A tyrosine near the end of a helix marks one edge of this site on a PucR family transcriptional regulator from an unclassified Streptomyces. With a phenylalanine, a leucine and nearby alanines, it forms a hydrophobic patch in an otherwise acidic surface. The binder is a nanobody.

Target sequence: MPGITDEQAFKEAATRVVDLVFTDDDAYLDALPESVESAIATPLAEVYLALEEGRPLERLDRAVRLLVDVAGGVMSEMPPELADLLRELRFAGRGRT

Starting nanobody: EVQLVESGGGLVQPGGSLRLSCAASGFTRSLLYMSWVRQAPGKGLEWIGEIARYGGPEYNPSLKSLVTISRDNSKNTLYLQMNSLRAEDTATYYCTAWRFGPGGGVRGITYWGQGTTVTVSS

A model of the two together, with the target as the first chain:
Amino acid sequence: MPGITDEQAFKEAATRVVDLVFTDDDAYLDALPESVESAIATPLAEVYLALEEGRPLERLDRAVRLLVDVAGGVMSEMPPELADLLRELRFAGRGRT
Amino acid sequence: EVQLVESGGGLVQPGGSLRLSCAASGFTRSLLYMSWVRQAPGKGLEWIGEIARYGGPEYNPSLKSLVTISRDNSKNTLYLQMNSLRAEDTATYYCTAWRFGPGGGVRGITYWGQGTTVTVSS
């Protein structure tokens, strides 16, 4: 079944994004331009919560779609490593329905 | 470290209004959800509502006509406006916040203030 390997890769891509942004302090959030934070903070929180063990994959699919959509409007303002991880997440979610 | 400090409680007459504040300090930018909870004397905790950093409030349906929750991110302050107060609104009112950290899929640590007491009495 191709879904289990693809599902795990999708979850890992989402996890890398939330782990970059949500650190043990506010250091990464403090470094983000306000325009980036205000656009992505709520969708990213939804991705964070959708990664909880036992959640239906559809929740993560929906949260990631929203995050990628809003992030597109601020991609040029992001730190490069965050932009790279979001592009990887977008690719990992490509074709999922 | 996150600290939450409530203020604005006191004695108010039935039918009156009161505005509570909750000042947050410490690591506040990762407080993506903040909420109000109350506890009447001798009773359990009652959720009043919550608000995301960049979203609108959600309310306990039984209280939504009486309360308004708002949040000023530039001041790191959460507000609760209460109108048409009744004796049953006498309670200690707590501010809470959920801080997100590493480890995706873990609803993070919940922080609580010490509470502010509202007494509705003639």
């Amino acid at each position: 079944m191709p879904g289990i390997t693809d599902e795990q890769a999708f979850k890992e891509a989402a996890t890398r994004v939330v782990d970059l942004v949500f650190t043990d302090d506010d250091a990464y959030l403090d470094a983000l331009p306000e325009s980036v934070e205000s656009a992505i903070a709520t969708p990213l929180a939804e991705v964070y919560l959708a990664l909880e063990e036992g959640r239906p994959l559809e929740r993560l699919d929906r949260a990631v779609r929203l995050l990628v959509d809003v992030a597109g409007g601020v991609m040029s303002e992001m730190p490069p490593e965050l932009a790279d991880l979001l592009r990887e997440l977008r690719f990992a979610g490509r074709g999922r329905t | 470290e996150v600290q939450l400090v409530e203020s604005g409680g006191g004695l108010v007459q039935p039918g009156g209004s009161l505005r509570l504040s909750c000042a947050a300090s410490g690591f506040t930018r990762s407080l993506l959800y903040m909420s109000w909870v109350r506890q009447a004397p001798g009773k359990g905790l009652e959720w009043i509502g919550e608000i995301a950093r960049y979203g609108g409030p959600e309310y306990n349906p039984s209280l939504k006509s009486l309360v308004t929750i708002s949040r000023d991110n530039s001041k790191n302050t959460l507000y609760l406006q209460m109108n048409s107060l009744r004796a049953e609104d006498t309670a200690t009112y707590y501010c809470t916040a959920w801080r997100f950290g590493p480890g995706g899929g873990v609803r993070g640590i919940t922080y609580w203030g010490q509470g502010t007491t509202v007494t509705v009495s003639s």

Numbering runs sequentially along each chain and follows no antibody scheme. All structures and outcomes here are computed, and none has been checked by experiment.

At the start, the nanobody's CDR1 loop reaches target D26 and D30, CDR2 meets E37, and CDR1 and CDR3 share the patch of F22, A45, Y48 and L49. Each design is compared with the parent sequence, meaning the best so far, and its mutations carry forward only if it improves on that sequence.

The first design makes G101S in CDR3, where the glycine backbone hydrogen-bonds to target Y48. Predicted affinity falls, and the nanobody cannot be placed reliably. Glycine allows backbone shapes that serine resists, but any such strain may depend on the surrounding loop sequence.

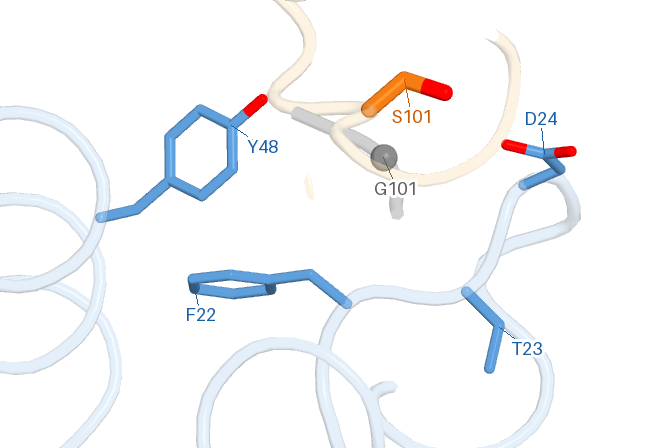
G101S near target F22, T23, D24 and Y48, with the old side chain gray, the new one orange and target residues blue. Here and below, any dashes link polar atoms that lie close in one sampled model; the text goes by what most predictions agree on, which may be fewer bonds.

Next, L32I changes a CDR1 leucine resting on target F22 and A45, while G105A changes a CDR3 glycine that hydrogen-bonds to target Y48, backbone to backbone. The pair gives a predicted gain and becomes the parent sequence. I32 keeps the leucine's contacts and adds target T42, whereas A105 has no lasting partner. Binder Y54 gains a backbone hydrogen bond to T42, and binder R99 leaves target D25. Isoleucine, branched closer to its backbone, may fit the patch better, though this design cannot separate the mutations.

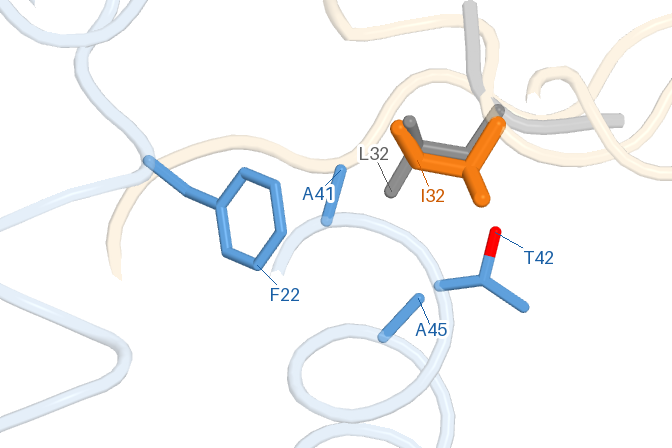
L32I beside target F22, A41, T42 and A45.

F100I replaces a CDR3 ring lying against target F22, A45, Y48 and L49. Predicted affinity is essentially unchanged, so the parent sequence stays. I100 reaches all of these but L49, and binder G101 loses its bond to Y48. An aliphatic side chain apparently serves about as well as an aromatic one here.

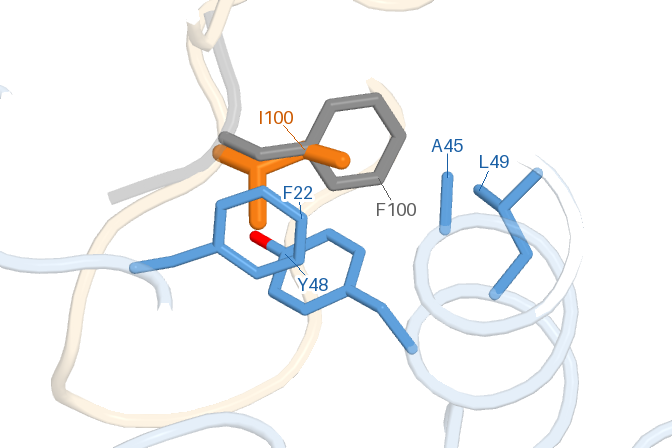
F100I among target F22, A45, Y48 and L49.

A105G restores glycine where the alanine has no stable contact. The calculation favors it, and it is carried forward. G105 only grazes target Y48 and E52, so the benefit may lie in loop flexibility. The parent sequence now differs from the start by L32I alone, which credits the earlier predicted gain to isoleucine.

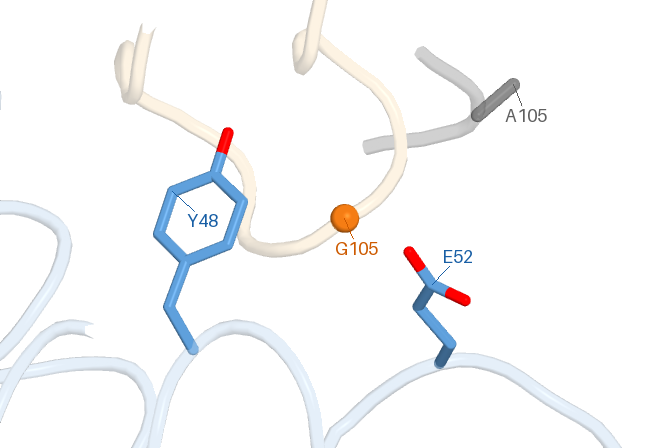
A105G near target Y48 and E52, with the old binder superimposed on the new pose.

R99Y and F100L alter neighbors in CDR3. The arginine forms a salt bridge with target D26 and hydrogen-bonds to the backbone of T23 and D24, while the phenylalanine covers the hydrophobic patch. A large predicted loss follows, with no dependable binding geometry. Removing a positive charge beside an acidic loop is a plausible cause, although the leucine may contribute.

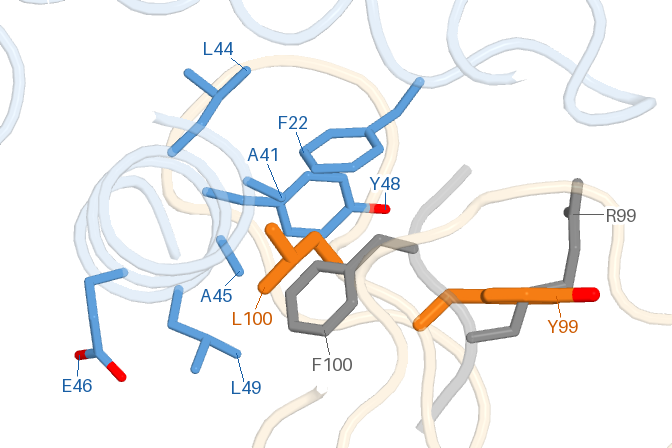
F100L and R99Y overlaid on the parent pose, with target F22, A41, L44, A45, E46, Y48 and L49.

Another design combines F100I, G101Y and V106G. In the parent sequence, F100 sits on the patch, the G101 backbone bonds to target Y48, and V106 makes no persistent contact. This design is more likely to bind, by the model, and all three mutations are kept. I100 touches target F22, A45 and Y48, Y101 preserves the backbone bond, and G106 brushes Y48, L49 and E52.

Elsewhere, binder W98 meets target Y48, binder R107 meets E52, and binder R29 bonds to the backbone of target L29, while binder I32 loses T42. Since F100I alone was neutral, the other mutations, or the combination, probably let CDR3 settle differently.

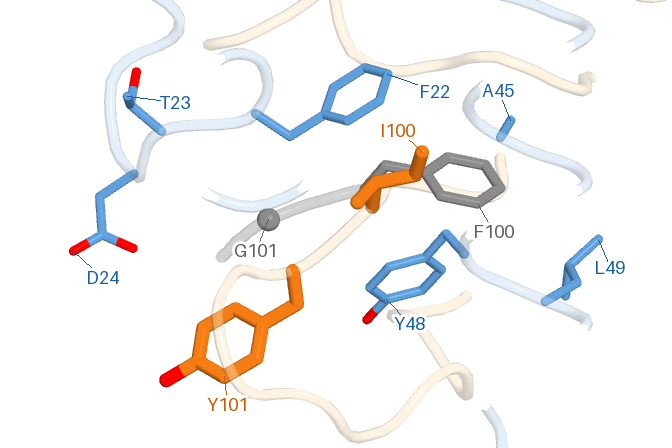
F100I and G101Y with target F22, T23, D24, A45, Y48 and L49.

I32V, R99P and G106N change the isoleucine on target F22 and A45, the arginine paired with D26, and the glycine skimming the helix end. Predicted affinity falls sharply, and no convincing complex emerges. Valine offers less hydrophobic surface, proline removes a charge and constrains the backbone, and asparagine adds bulk. Any of these could be responsible.

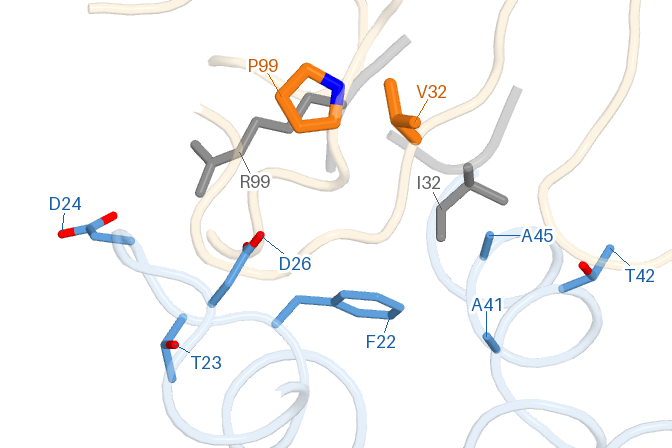
I32V and R99P overlaid on the parent pose, with target F22, T23, D24, D26, A41, T42 and A45.

R53L replaces the CDR2 arginine that forms a salt bridge with target E37, and G108S replaces a CDR3 glycine whose backbone bonds to target Y48. The calculation strongly disfavors the pair and leaves its placement uncertain. The cause could be the lost charge pair, crowding near Y48, or both.

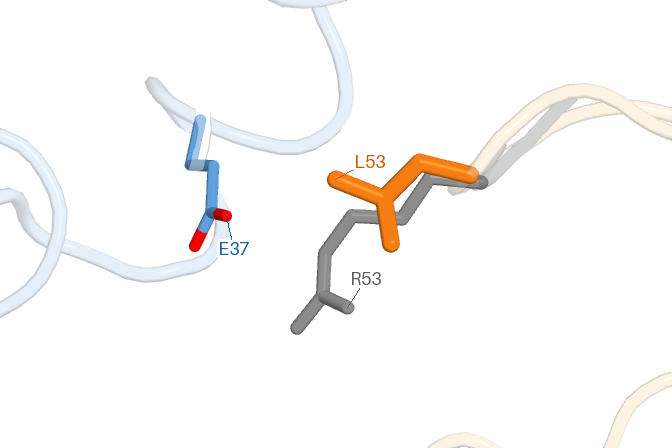
R53L overlaid on the parent pose, beside target E37.

W98F, R99K and I100R rewrite a stretch of CDR3 in which W98 touches target Y48 and L49, R99 holds the acidic loop, and I100 lies on the patch. By the model, this design is far less likely to bind, and its position is unresolved. Arginine at 100 would put charge against a nonpolar surface. Lysine at 99 keeps the charge but may not reproduce the hydrogen bonds of arginine's broad, flat tip.

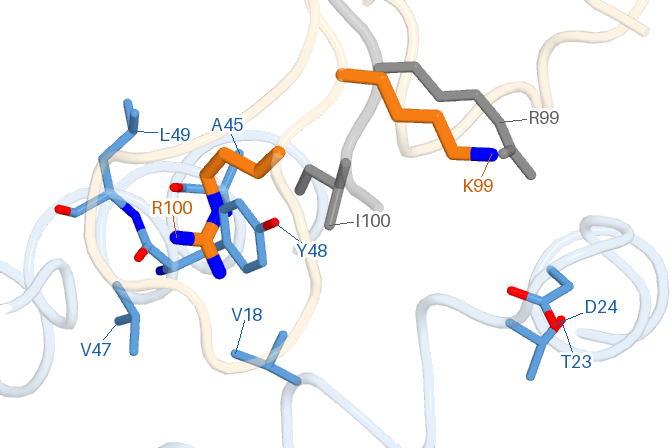
I100R and R99K overlaid on the parent pose, with target V18, T23, D24, A45, V47, Y48 and L49.

In CDR1, R29Y and S30Y replace residues whose backbones hydrogen-bond to target D26. The serine side chain also bonds to D26, while the arginine contacts target L29 and forms salt bridges with D30 and E37. The predicted loss is large, with no trustworthy arrangement of the chains. Bulky neutral rings seem a poor substitute for a cation and a small hydroxyl among these carboxylates.

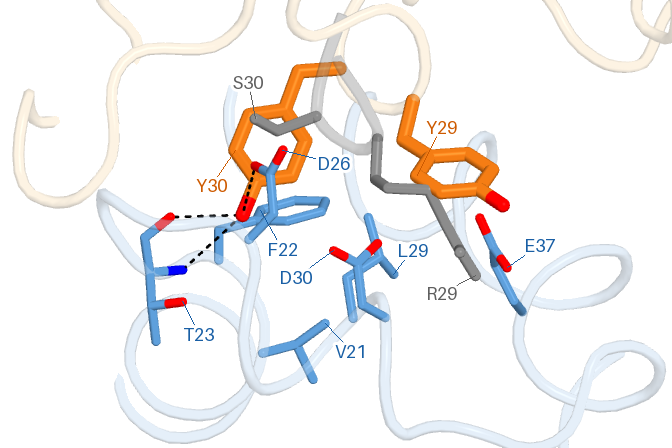
R29Y and S30Y with target V21, F22, T23, D26, L29, D30 and E37.

Y54Q, W98M and R99H span CDR2 and CDR3. Y54 lies along target E37, S38 and A41 and bonds through its backbone to T42, W98 leans on Y48 and L49, and R99 pairs with D26. Predicted affinity drops steeply, and the model finds no clear docking. Aromatic surface disappears and histidine is mostly uncharged at neutral pH, so both packing and charge pairing may suffer.

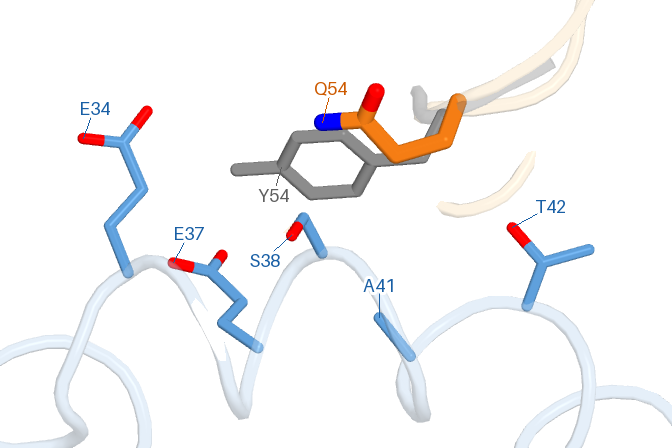
Y54Q overlaid on the parent pose, with target E34, E37, S38, A41 and T42.

S30R, Y33F and I100V change the serine bonded to target D26, a CDR1 tyrosine hydrogen-bonded to target E46, and the isoleucine on the patch. The set is heavily disfavored by the calculation and yields no reliable contacts to inspect. Phenylalanine lacks the hydroxyl, valine is shorter, and arginine may be too large for the serine's place. Extra positive charge does not guarantee a predicted gain, even on an acidic target.

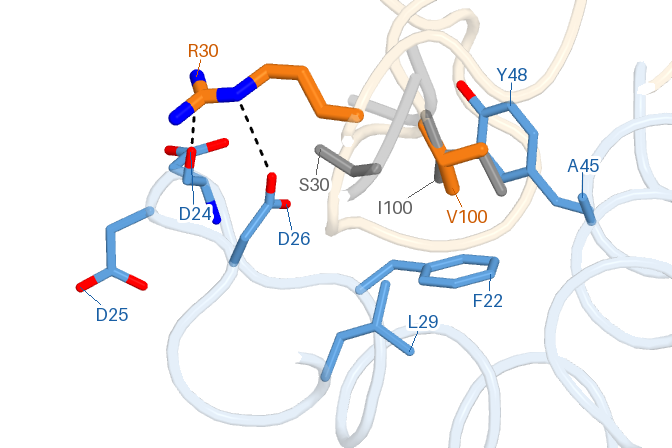
S30R and I100V with target F22, D24, D25, D26, L29, A45 and Y48.

I32L, R99H and I100V alter both isoleucines on target F22 and A45, along with the arginine at D26. The result is a large predicted loss and an ill-defined complex. The hydrophobic swaps look conservative, but altered shape could matter here as well as the missing salt bridge.

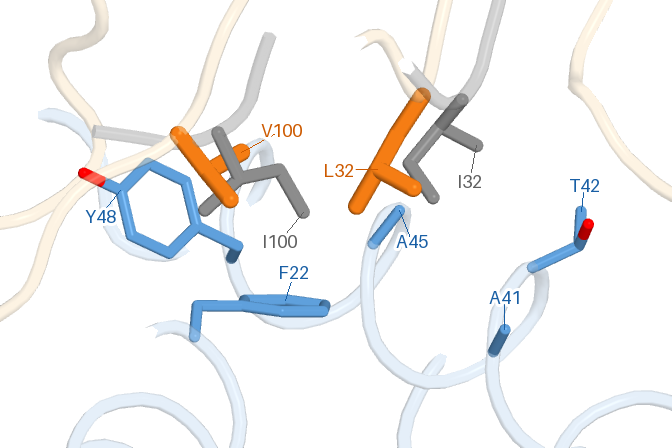
I100V and I32L with target F22, A41, T42, A45 and Y48.

I32L is then made alone, returning leucine to the position over target F22 and A45. Predicted affinity falls a long way. L32 still touches those residues and adds A41, while binder R29 no longer packs against target D30. These small shifts hardly explain the size of the loss, but its direction agrees with the earlier comparison and suggests that isoleucine's branching fits better.

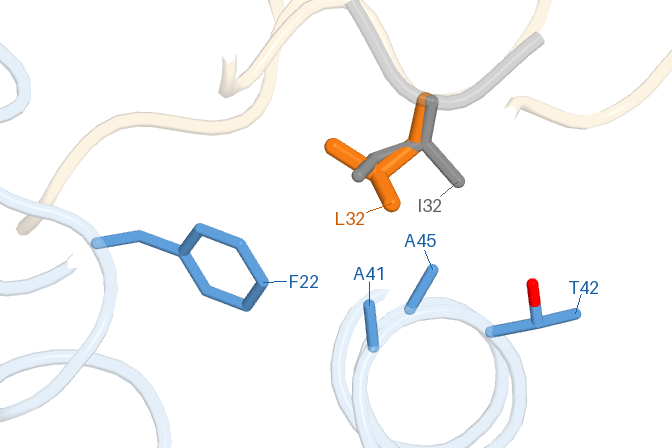
I32L beside target F22, A41, T42 and A45.

R99Q and Y101R replace the arginine that engages target T23, D24 and D26 and the tyrosine whose backbone bonds to Y48. The model rates this design much less likely to bind and cannot position it with confidence. Net charge is preserved, which suggests that the location of the arginine matters, though neither mutation is isolated.

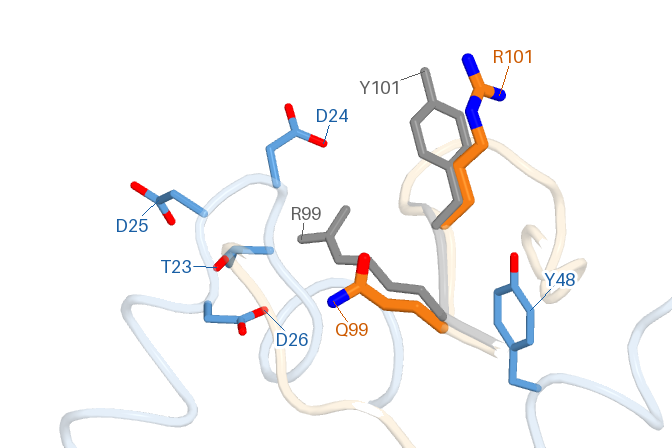
R99Q and Y101R overlaid on the parent pose, with target T23, D24, D25, D26 and Y48.

S30Y and Y101S change the serine at target D26 and the tyrosine at target Y48. This brings a large predicted loss. Y30 contacts target F22, T23, D26 and L29, hydrogen-bonding to D26 and the T23 backbone. S101 retains the bond to Y48, and binder Y54 gains one to target E37. However, the backbones of binder residues 28 to 30 all release D26, and binder F27 leaves D25. The larger ring probably displaces CDR1, at a cost its new contacts do not repay.

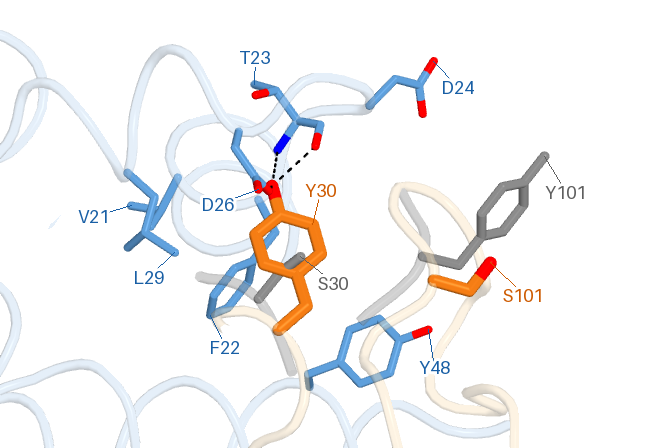
S30Y and Y101S with target V21, F22, T23, D24, D26, L29 and Y48.

W98L and Y101S replace the tryptophan against target Y48 and L49 and the tyrosine bonded through its backbone to Y48. Predicted affinity rises, and both mutations are kept. L98 touches only L49, and S101 maintains the backbone bond. Binder F27 gains contact with target D26, while binder R29 loses its bond to the L29 backbone. The contacts offer no clear explanation, though smaller side chains may ease the fit of CDR3. Serine at 101 is acceptable in this loop, unlike in the starting one, which points to S30Y as the likely liability in the preceding design.

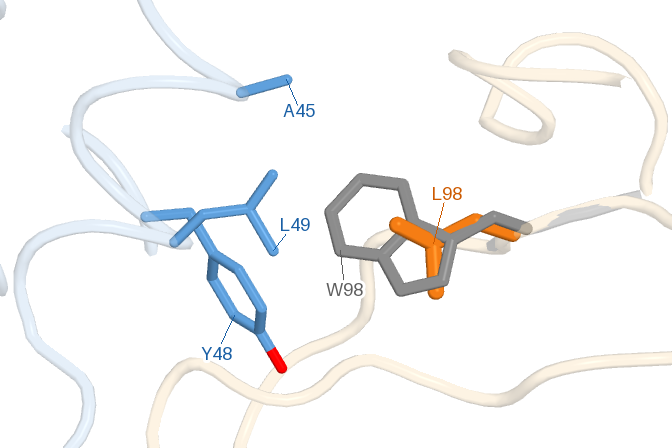
W98L beside target A45, Y48 and L49.

This last design is the best of the series, with a confidently modelled interface and predicted affinity far above that of the start. It carries L32I, W98L, F100I, G101S and V106G.

Final nanobody: EVQLVESGGGLVQPGGSLRLSCAASGFTRSLIYMSWVRQAPGKGLEWIGEIARYGGPEYNPSLKSLVTISRDNSKNTLYLQMNSLRAEDTATYYCTALRISPGGGGRGITYWGQGTTVTVSS

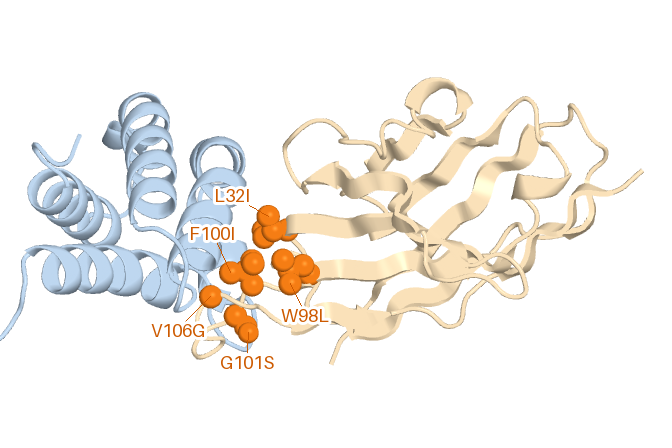
The final complex, with the target pale blue, the binder pale orange and side chains that differ from the start shown as orange spheres.

Against this target, the predictions favor a hydrophobic center bordered by well-placed positive charges. Over target F22 and A45, they prefer isoleucine to leucine at binder position 32 and accept isoleucine or phenylalanine at 100, with leucine at 98 covering target L49. Around that center, binder R29, R53 and R99 pair with target D30, E37 and D26. A small serine at binder position 30 appears to let the CDR1 backbone hold D26, while binder Y33 and Y54 supply hydrogen bonds and packing along the helix. Near target Y48, CDR3 bonds through its backbone at 101 and 108, with glycine preferred to alanine at 105 and the choice at 101 depending on its neighbors.

The predictions argue against bulk at binder position 30, charge at 100, and replacing the arginines at 29, 53 or 99, although these warnings all come from designs with several mutations. The most directly supported preference is isoleucine at 32.